Side-chain swaps in a minibinder against a RelE/ParE family toxin

The target was a type II toxin-antitoxin system RelE/ParE family toxin from Citromicrobium.

Target sequence: MTDLVISEAARADLREIVDYIARDNPERAETFLDELLARITAVAEHPQAYPVRTDWPVPVRAAVHRRYLIVFREQEQRVEIARVLHSARDIPAILRDQ

Starting binder: DKEIKKLIKFFKKIRKAVKDYAKIVKKKDKDSEEAERIARLIAALIKKFRRLIKKVRRTSSSSDLEIAQVLLDIAEDRFDRFQ

The predicted pose of the binder on its target:
């Protein structure tokens, strides 16, 4: 059994995404949040399916959902969701400042 | 599991109540007796859900509980913004 933790930073990211979509489409914001959380659950079940990114400044893995990246770490059967970021953002710069 | 299914069912009640409240706020009727009643219901449901999560977490540790906590936090944040 793999433990899942969604970090405070990732929770803030999810709130921001929900708020952004909900401005124009509240029902889509709900379904998109459900999709992201379902993807996070799937990631936690098979974290080794996502190789550590060697092109980023920190040793993290990523899963893609639509235009978003779910950035996470895995160690000792624990998965920590570090961030959920739009793919157009400068991911390396964001990760470097963390 | 029966406890996780109970959590999901309970969260659906919260989502519906927040949606109903949002419709009243959109019509700018948030000071009505109906709006105040629904707001009190939502607050009570959120409090109950937190207690239920704590109870289940003492006997189980699963990804579903972490997901339930995130869903609740986001629903509460959205409710707070409507008030």
């Amino acid at each position: 059994m793999t433990d899942l933790v969604i970090s405070e930073a990732a929770r803030a990211d999810l709130r921001e995404i929900v708020d952004y979509i909900a401005r124009d489409n509240p029902e889509r914001a709900e379904t998109f949040l459900d999709e992201l959380l379902a993807r996070i659950t799937a990631v936690a079940e098979h974290p080794q399916a996502y190789p550590v990114r060697t092109d980023w400044p920190v040793p993290v893995r990523a899963a893609v959902h639509r235009r978003y990246l779910i950035v996470f770490r895995e160690q000792e059967q624990r998965v920590e969701i570090a961030r959920v970021l739009h793919s157009a953002r400068d991911i390396p710069a964001i990760l470097r400042d963390q | 599991d029966k406890e996780i299914k109970k959590l999901i069912k309970f969260f659906k009640k919260i989502r519906k109540a927040v949606k109903d409240y949002a419709k009243i706020v959109k019509k700018k009727d948030k000071d009505s007796e109906e709006a105040e009643r629904i707001a009190r219901l939502i607050a009570a449901l959120i409090k109950k859900f937190r207690r239920l999560i704590k109870k289940v977490r003492r006997t189980s540790s699963s990804s579903d509980l972490e997901i339930a906590q995130v869903l609740l936090d986001i629903a509460e944040d959205r409710f707070d913004r409507f008030q």

All structures and binding effects here were computed, so experiments might show something different.

1. E66H replaced a glutamate on binder helix 3 that lay along target strand residues Leu4, Val5 and Ile6 and formed a salt bridge with Arg11. Predicted binding was reduced. Histidine kept a hydrogen bond to the target's Ile6 backbone but only hydrogen-bonded to Arg11 and left Leu4, suggesting a poorer fit along the strand.

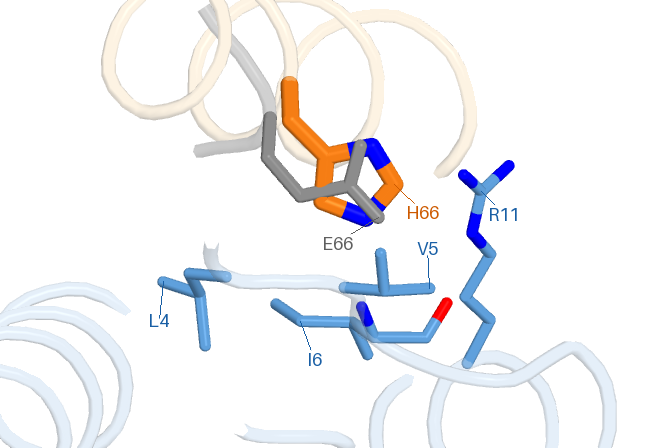
E66H with target Leu4, Val5, Ile6 and Arg11 (old side chain gray, new orange, target blue). Each close-up shows one of several predicted models, with close polar atoms joined by dashes; the description keeps to bonds found in a majority of the models.

2. R15H changed a helix 1 arginine that touched target Glu30 and paired with Asp34, while I74M changed a helix 3 residue nestled against target Leu14, Val18 and Leu33. The variant was a far poorer predicted binder. Met74 kept those neighbors and added target Arg15, but His15 hydrogen-bonded to Glu30 without reaching Asp34. Leaving that acid unpaired may have contributed.

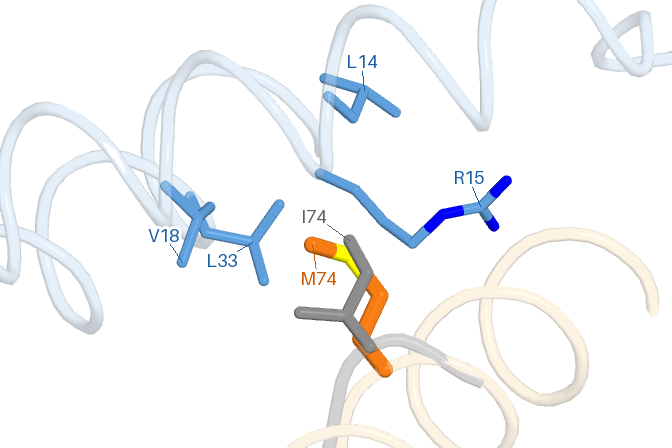
I74M with target Leu14, Arg15, Val18 and Leu33.

3. I74K altered the same hydrophobic contact, and R81Q replaced the helix 3 partner of target Asp19. The predicted effect was strongly negative. No reliable binding arrangement emerged, possibly because a charge was placed among nonpolar residues while a salt bridge was removed.

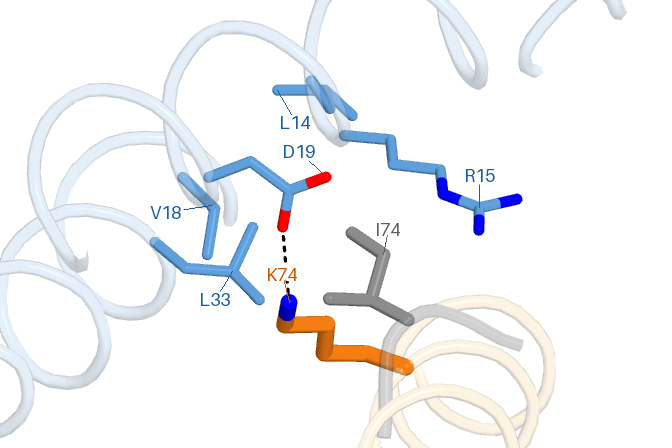
I74K with target Leu14, Val18, Asp19 and Leu33.

4. R15H, facing target Glu30 and Asp34, returned alongside L71I, at a helix 3 leucine touching target Leu33 and Leu37. Predicted binding was greatly reduced. His15 retained only Glu30, and Ile71 only Leu37. The histidine, shared with round 2, was a plausible cause but was never tested alone.

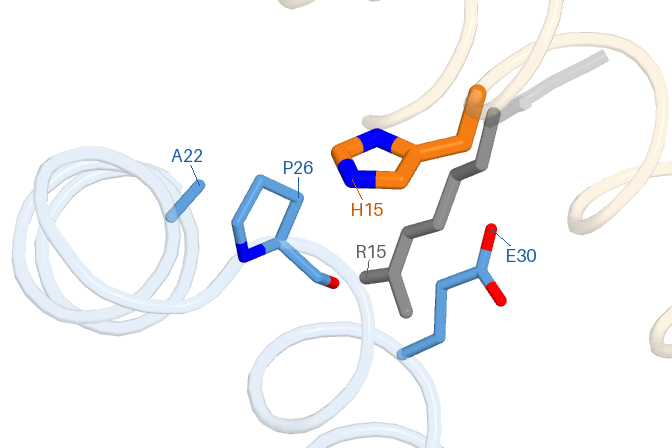
R15H with target Ala22, Pro26 and Glu30, the old binder overlaid on the new pose.

5. On helix 3, V70R replaced a valine resting on target Ile6 and Arg11, and D77E lengthened an acid beside target Arg15 and Asp19. The pair was expected to reduce affinity sharply. The complex could not be modelled with confidence; arginine was probably too long and too charged for a site beside target Arg11.

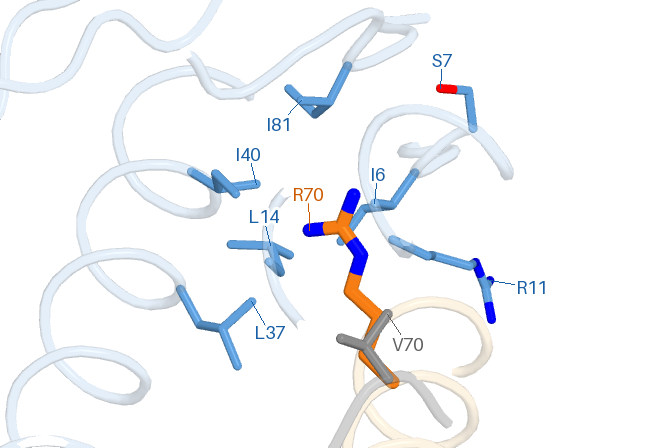
V70R overlaid on the parent's pose, with target Ile6, Arg11, Leu14 and Leu37.

6. I67F put an aromatic ring where a helix 3 isoleucine met target Leu37. This swap alone made a far poorer predicted binder. With no dependable pose, contacts could not explain why, though the ring may have lacked room.

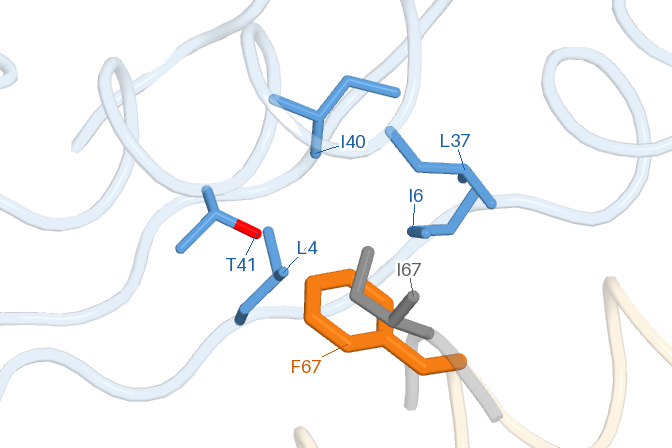
I67F with target Leu4, Ile6, Leu37, Ile40 and Thr41.

7. E66Q neutralized the glutamate touching the target's strand and Arg11, and I67T shrank the residue against target Leu37. Predicted binding was essentially unchanged. Gln66 preserved the strand contacts and hydrogen-bonded to Arg11, Thr67 still met Leu37, and binder Ser62 gained a hydrogen bond to the target's Leu4 backbone. The salt bridge seemed dispensable when the strand stayed covered.

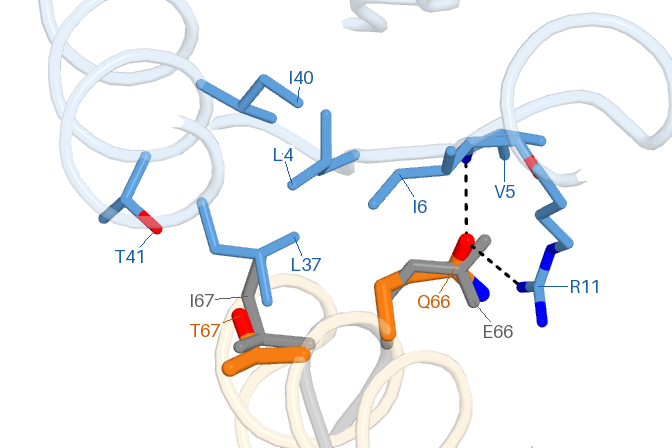
E66Q and I67T with target Leu4, Val5, Ile6, Arg11 and Leu37.

8. K19R exchanged a helix 1 lysine that was paired with target Glu27. Predicted binding improved, and the variant became the parent sequence. Arg19 leaned against target Glu30 and formed a salt bridge with it, suggesting that the broad guanidinium group suited this acidic patch better than lysine's amine.

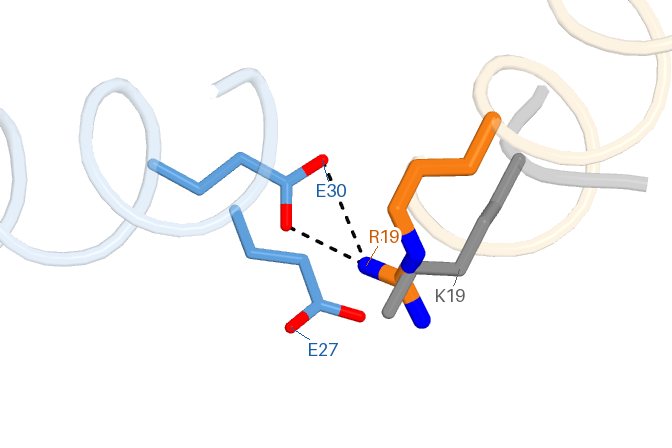
K19R with target Glu27 and Glu30.

9. E66Q, again beside the target's strand and Arg11, was combined with R81I, at the arginine paired with target Asp19. The predicted effect was positive, and both swaps were carried forward. Gln66 behaved as in round 7, while Ile81 only grazed Asp19. Binder Ser62 again bonded to the target's Leu4 backbone, and binder Val70 and Arg19 reached target Leu37 and Glu27, respectively. These gains may have outweighed the lost salt bridges, but neither swap could be credited alone.

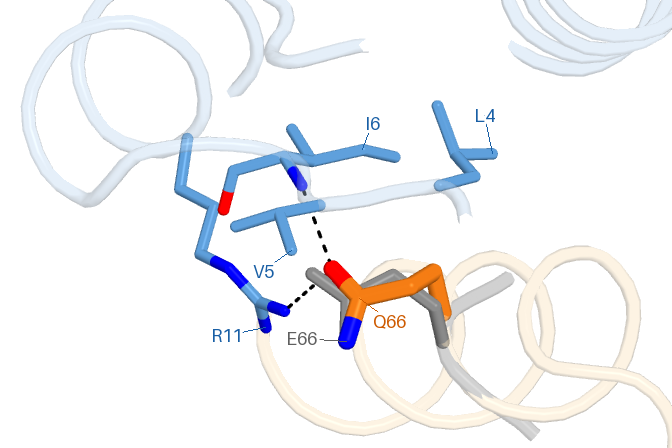
E66Q with target Leu4, Val5, Ile6 and Arg11.

10. S63D and R78E added acids to helix 3, where Ser63 touched target Leu4 and Arg78 rested on target Val18 while pairing with Asp19. Predicted binding was much reduced. No trustworthy pose resulted. Reversing the charge opposite Asp19 could have caused repulsion, although Asp63 might also have hurt.

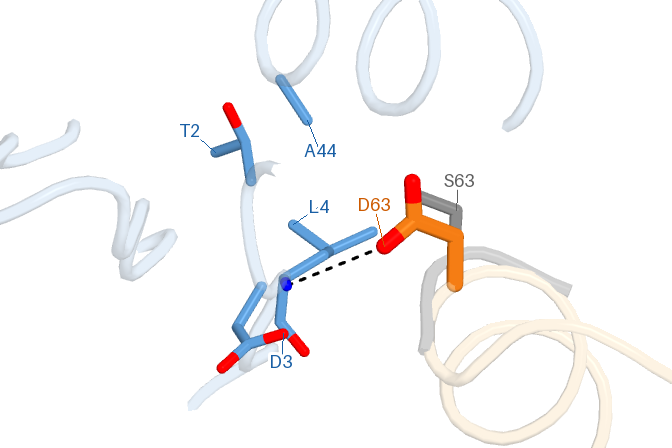
S63D with target Thr2, Asp3, Leu4 and Ala44.

11. K2R changed a helix 1 residue without lasting target contact, and I74V shortened the side chain among target Leu14, Arg15, Val18 and Leu33. The predicted effect was neutral. Val74 held only Val18 and Leu33, which was apparently enough hydrophobic contact.

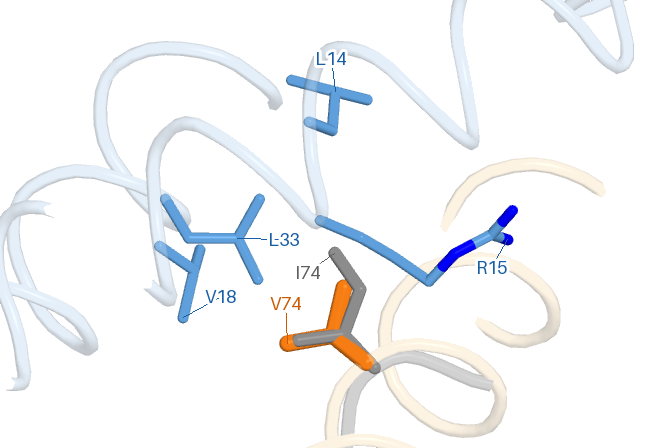
I74V with target Leu14, Arg15, Val18 and Leu33.

12. R15M replaced the arginine engaging target Glu30 and Asp34, and D73E extended a helix 3 acid paired with target Arg11. The result was a better predicted binder and the new parent sequence. Glu73 bridged both target Arg11 and Arg15, presumably through its longer reach. Met15 stayed against target Glu30, binder Lys12 took over Asp34, and binder Phe11 met target Leu33. That compensation might explain the contrast with the R15H variants, though neither swap was tested separately.

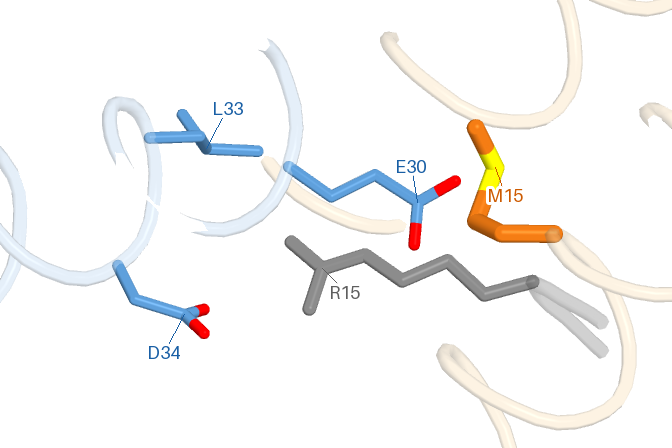
R15M with target Glu30, Leu33 and Asp34.

13. S63K placed a long, basic side chain where serine touched target Leu4. Predicted binding stayed about the same. Lys63 added contact with target Thr41 and a salt bridge to Glu45, but exposed ion pairs often barely repay the cost of shedding water and restraining a flexible chain.

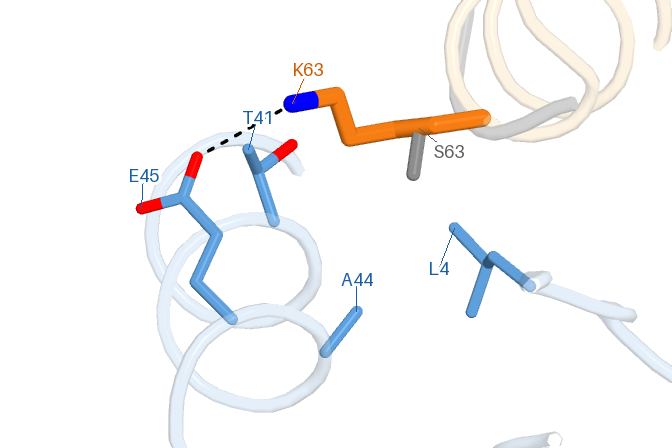
S63K with target Leu4, Thr41, Ala44 and Glu45.

14. Q69E and F79H changed helix 3 residues that had no consistent target partners. Together they were expected to reduce affinity. Glu69 brushed target Arg11, His79 stayed off the interface, and binder Val70 lost contact with target Leu14. These small shifts did not clearly explain the decline.

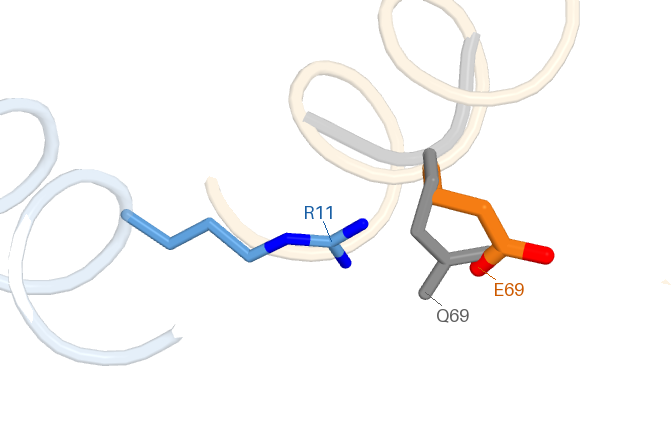
Q69E with target Arg11.

15. E36R reversed a charge on helix 2, away from the target. Predicted binding was unchanged. Arg36 found no target partner either, which probably made its charge unimportant.

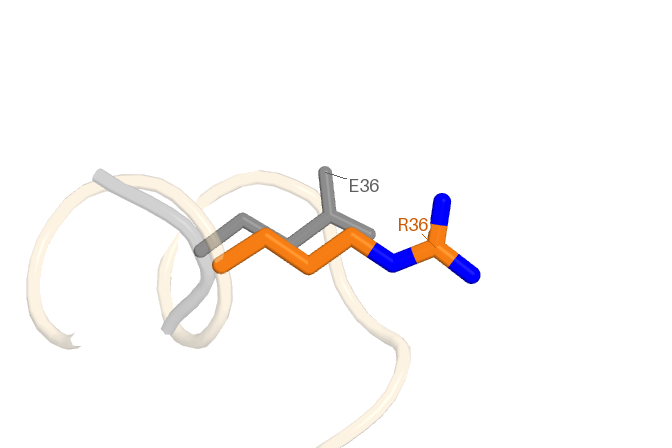
E36R, with no target residue nearby.

16. Q69E was tried alone, at the glutamine lacking regular target contact. The predicted effect was negligible. Glu69 again skimmed target Arg11 and binder Val70 again lost Leu14, while binder Ser62 gained a hydrogen bond to target Asp3. The decline in round 14 therefore pointed to F79H or the combination, perhaps because Phe79 supported the binder's own fold.

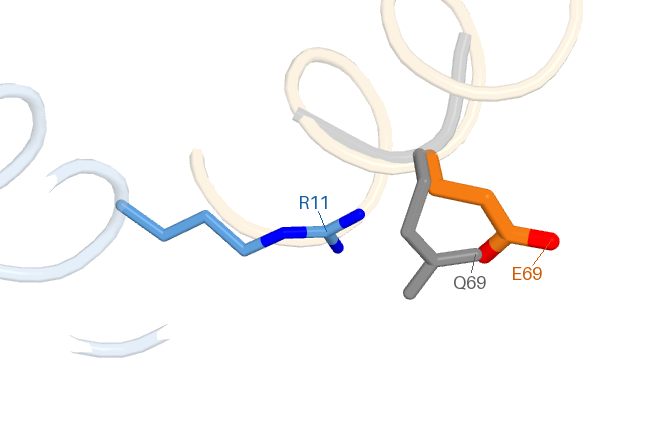
Q69E beside target Arg11.

17. D1N, at the binder's N-terminus, and F82V, near the end of helix 3, altered residues that did not engage the target. The variant was a comparable predicted binder. Both positions stayed uninvolved, and binder Ile81 settling against target Asp19 apparently added little.

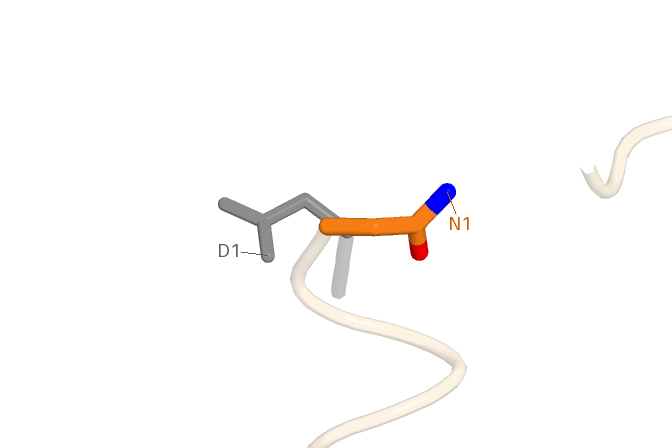
D1N, with no target residue nearby.

18. Q66Y replaced the glutamine along the target's strand, and V70F the valine against target Ile6, Arg11 and Leu14. Predicted binding was severely reduced. The binder could not be placed reliably, suggesting that one or both rings, a helical turn apart, crowded the interface.

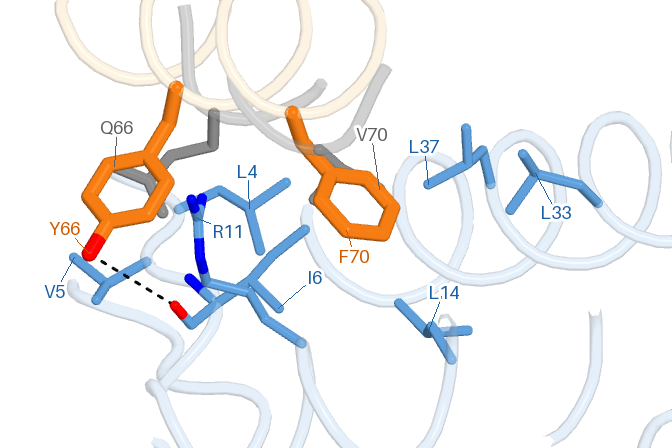
Q66Y and V70F with target Leu4, Val5, Ile6, Arg11, Leu14 and Leu37.

19. K47A trimmed a helix 2 lysine outside the interface, and S63I replaced the serine beside target Leu4. The pair was expected to leave affinity about the same. Ala47 made no target contact, while Ile63 added target Thr41 and Ala44. As in round 13, extra contact here seemed to matter little.

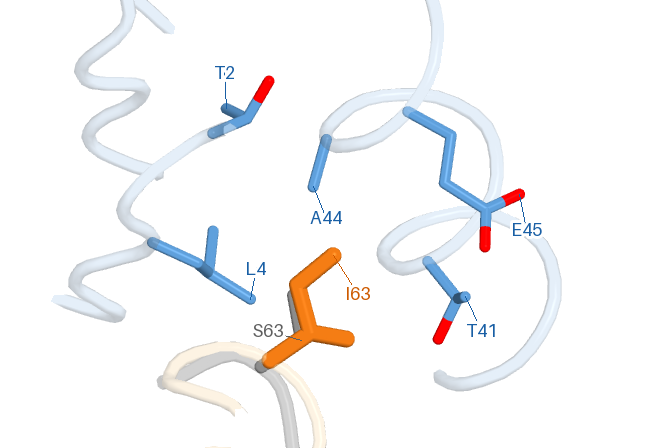
S63I with target Thr2, Leu4, Thr41, Ala44 and Glu45.

The best design was the parent sequence from round 12. Carrying R15M, K19R, E66Q, D73E and R81I, it was a far better predicted binder than the start, with a confidently modelled interface.

Final binder: DKEIKKLIKFFKKIMKAVRDYAKIVKKKDKDSEEAERIARLIAALIKKFRRLIKKVRRTSSSSDLQIAQVLLEIAEDRFDIFQ

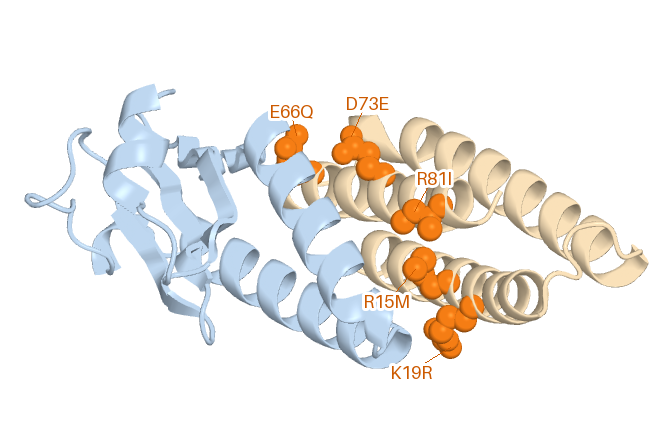
The final complex, with the target pale blue, the binder pale orange and the changed side chains as orange spheres.

The predictions favored a binder whose helix 3 laid modest aliphatic side chains on the target's hydrophobic surface: Ile67 and Leu71 against Leu37, Val70 against Ile6 and Leu14, and Ile74 against Val18 and Leu33. Variants with the smaller Thr67 or Val74 were tolerated. Binder Ser62 and Gln66 supplied hydrogen bonds to the backbone of the target's strand, while position 63 accepted serine, lysine or isoleucine.

Around that core, the predictions favored complementary charges: binder Arg19 at target Glu30, Lys12 at Asp34, Glu73 between Arg11 and Arg15, and Arg78 at Asp19. Binder positions 15 and 81 could be nonpolar when neighbors paired with those target acids.

The clearest thing to avoid was phenylalanine at binder position 67. On the less direct evidence of paired swaps, the predictions also disfavored bulk at 70, lysine at 74, an acid at 78 and histidine at 15 or 79, and no variant with a ring at 66 fared well.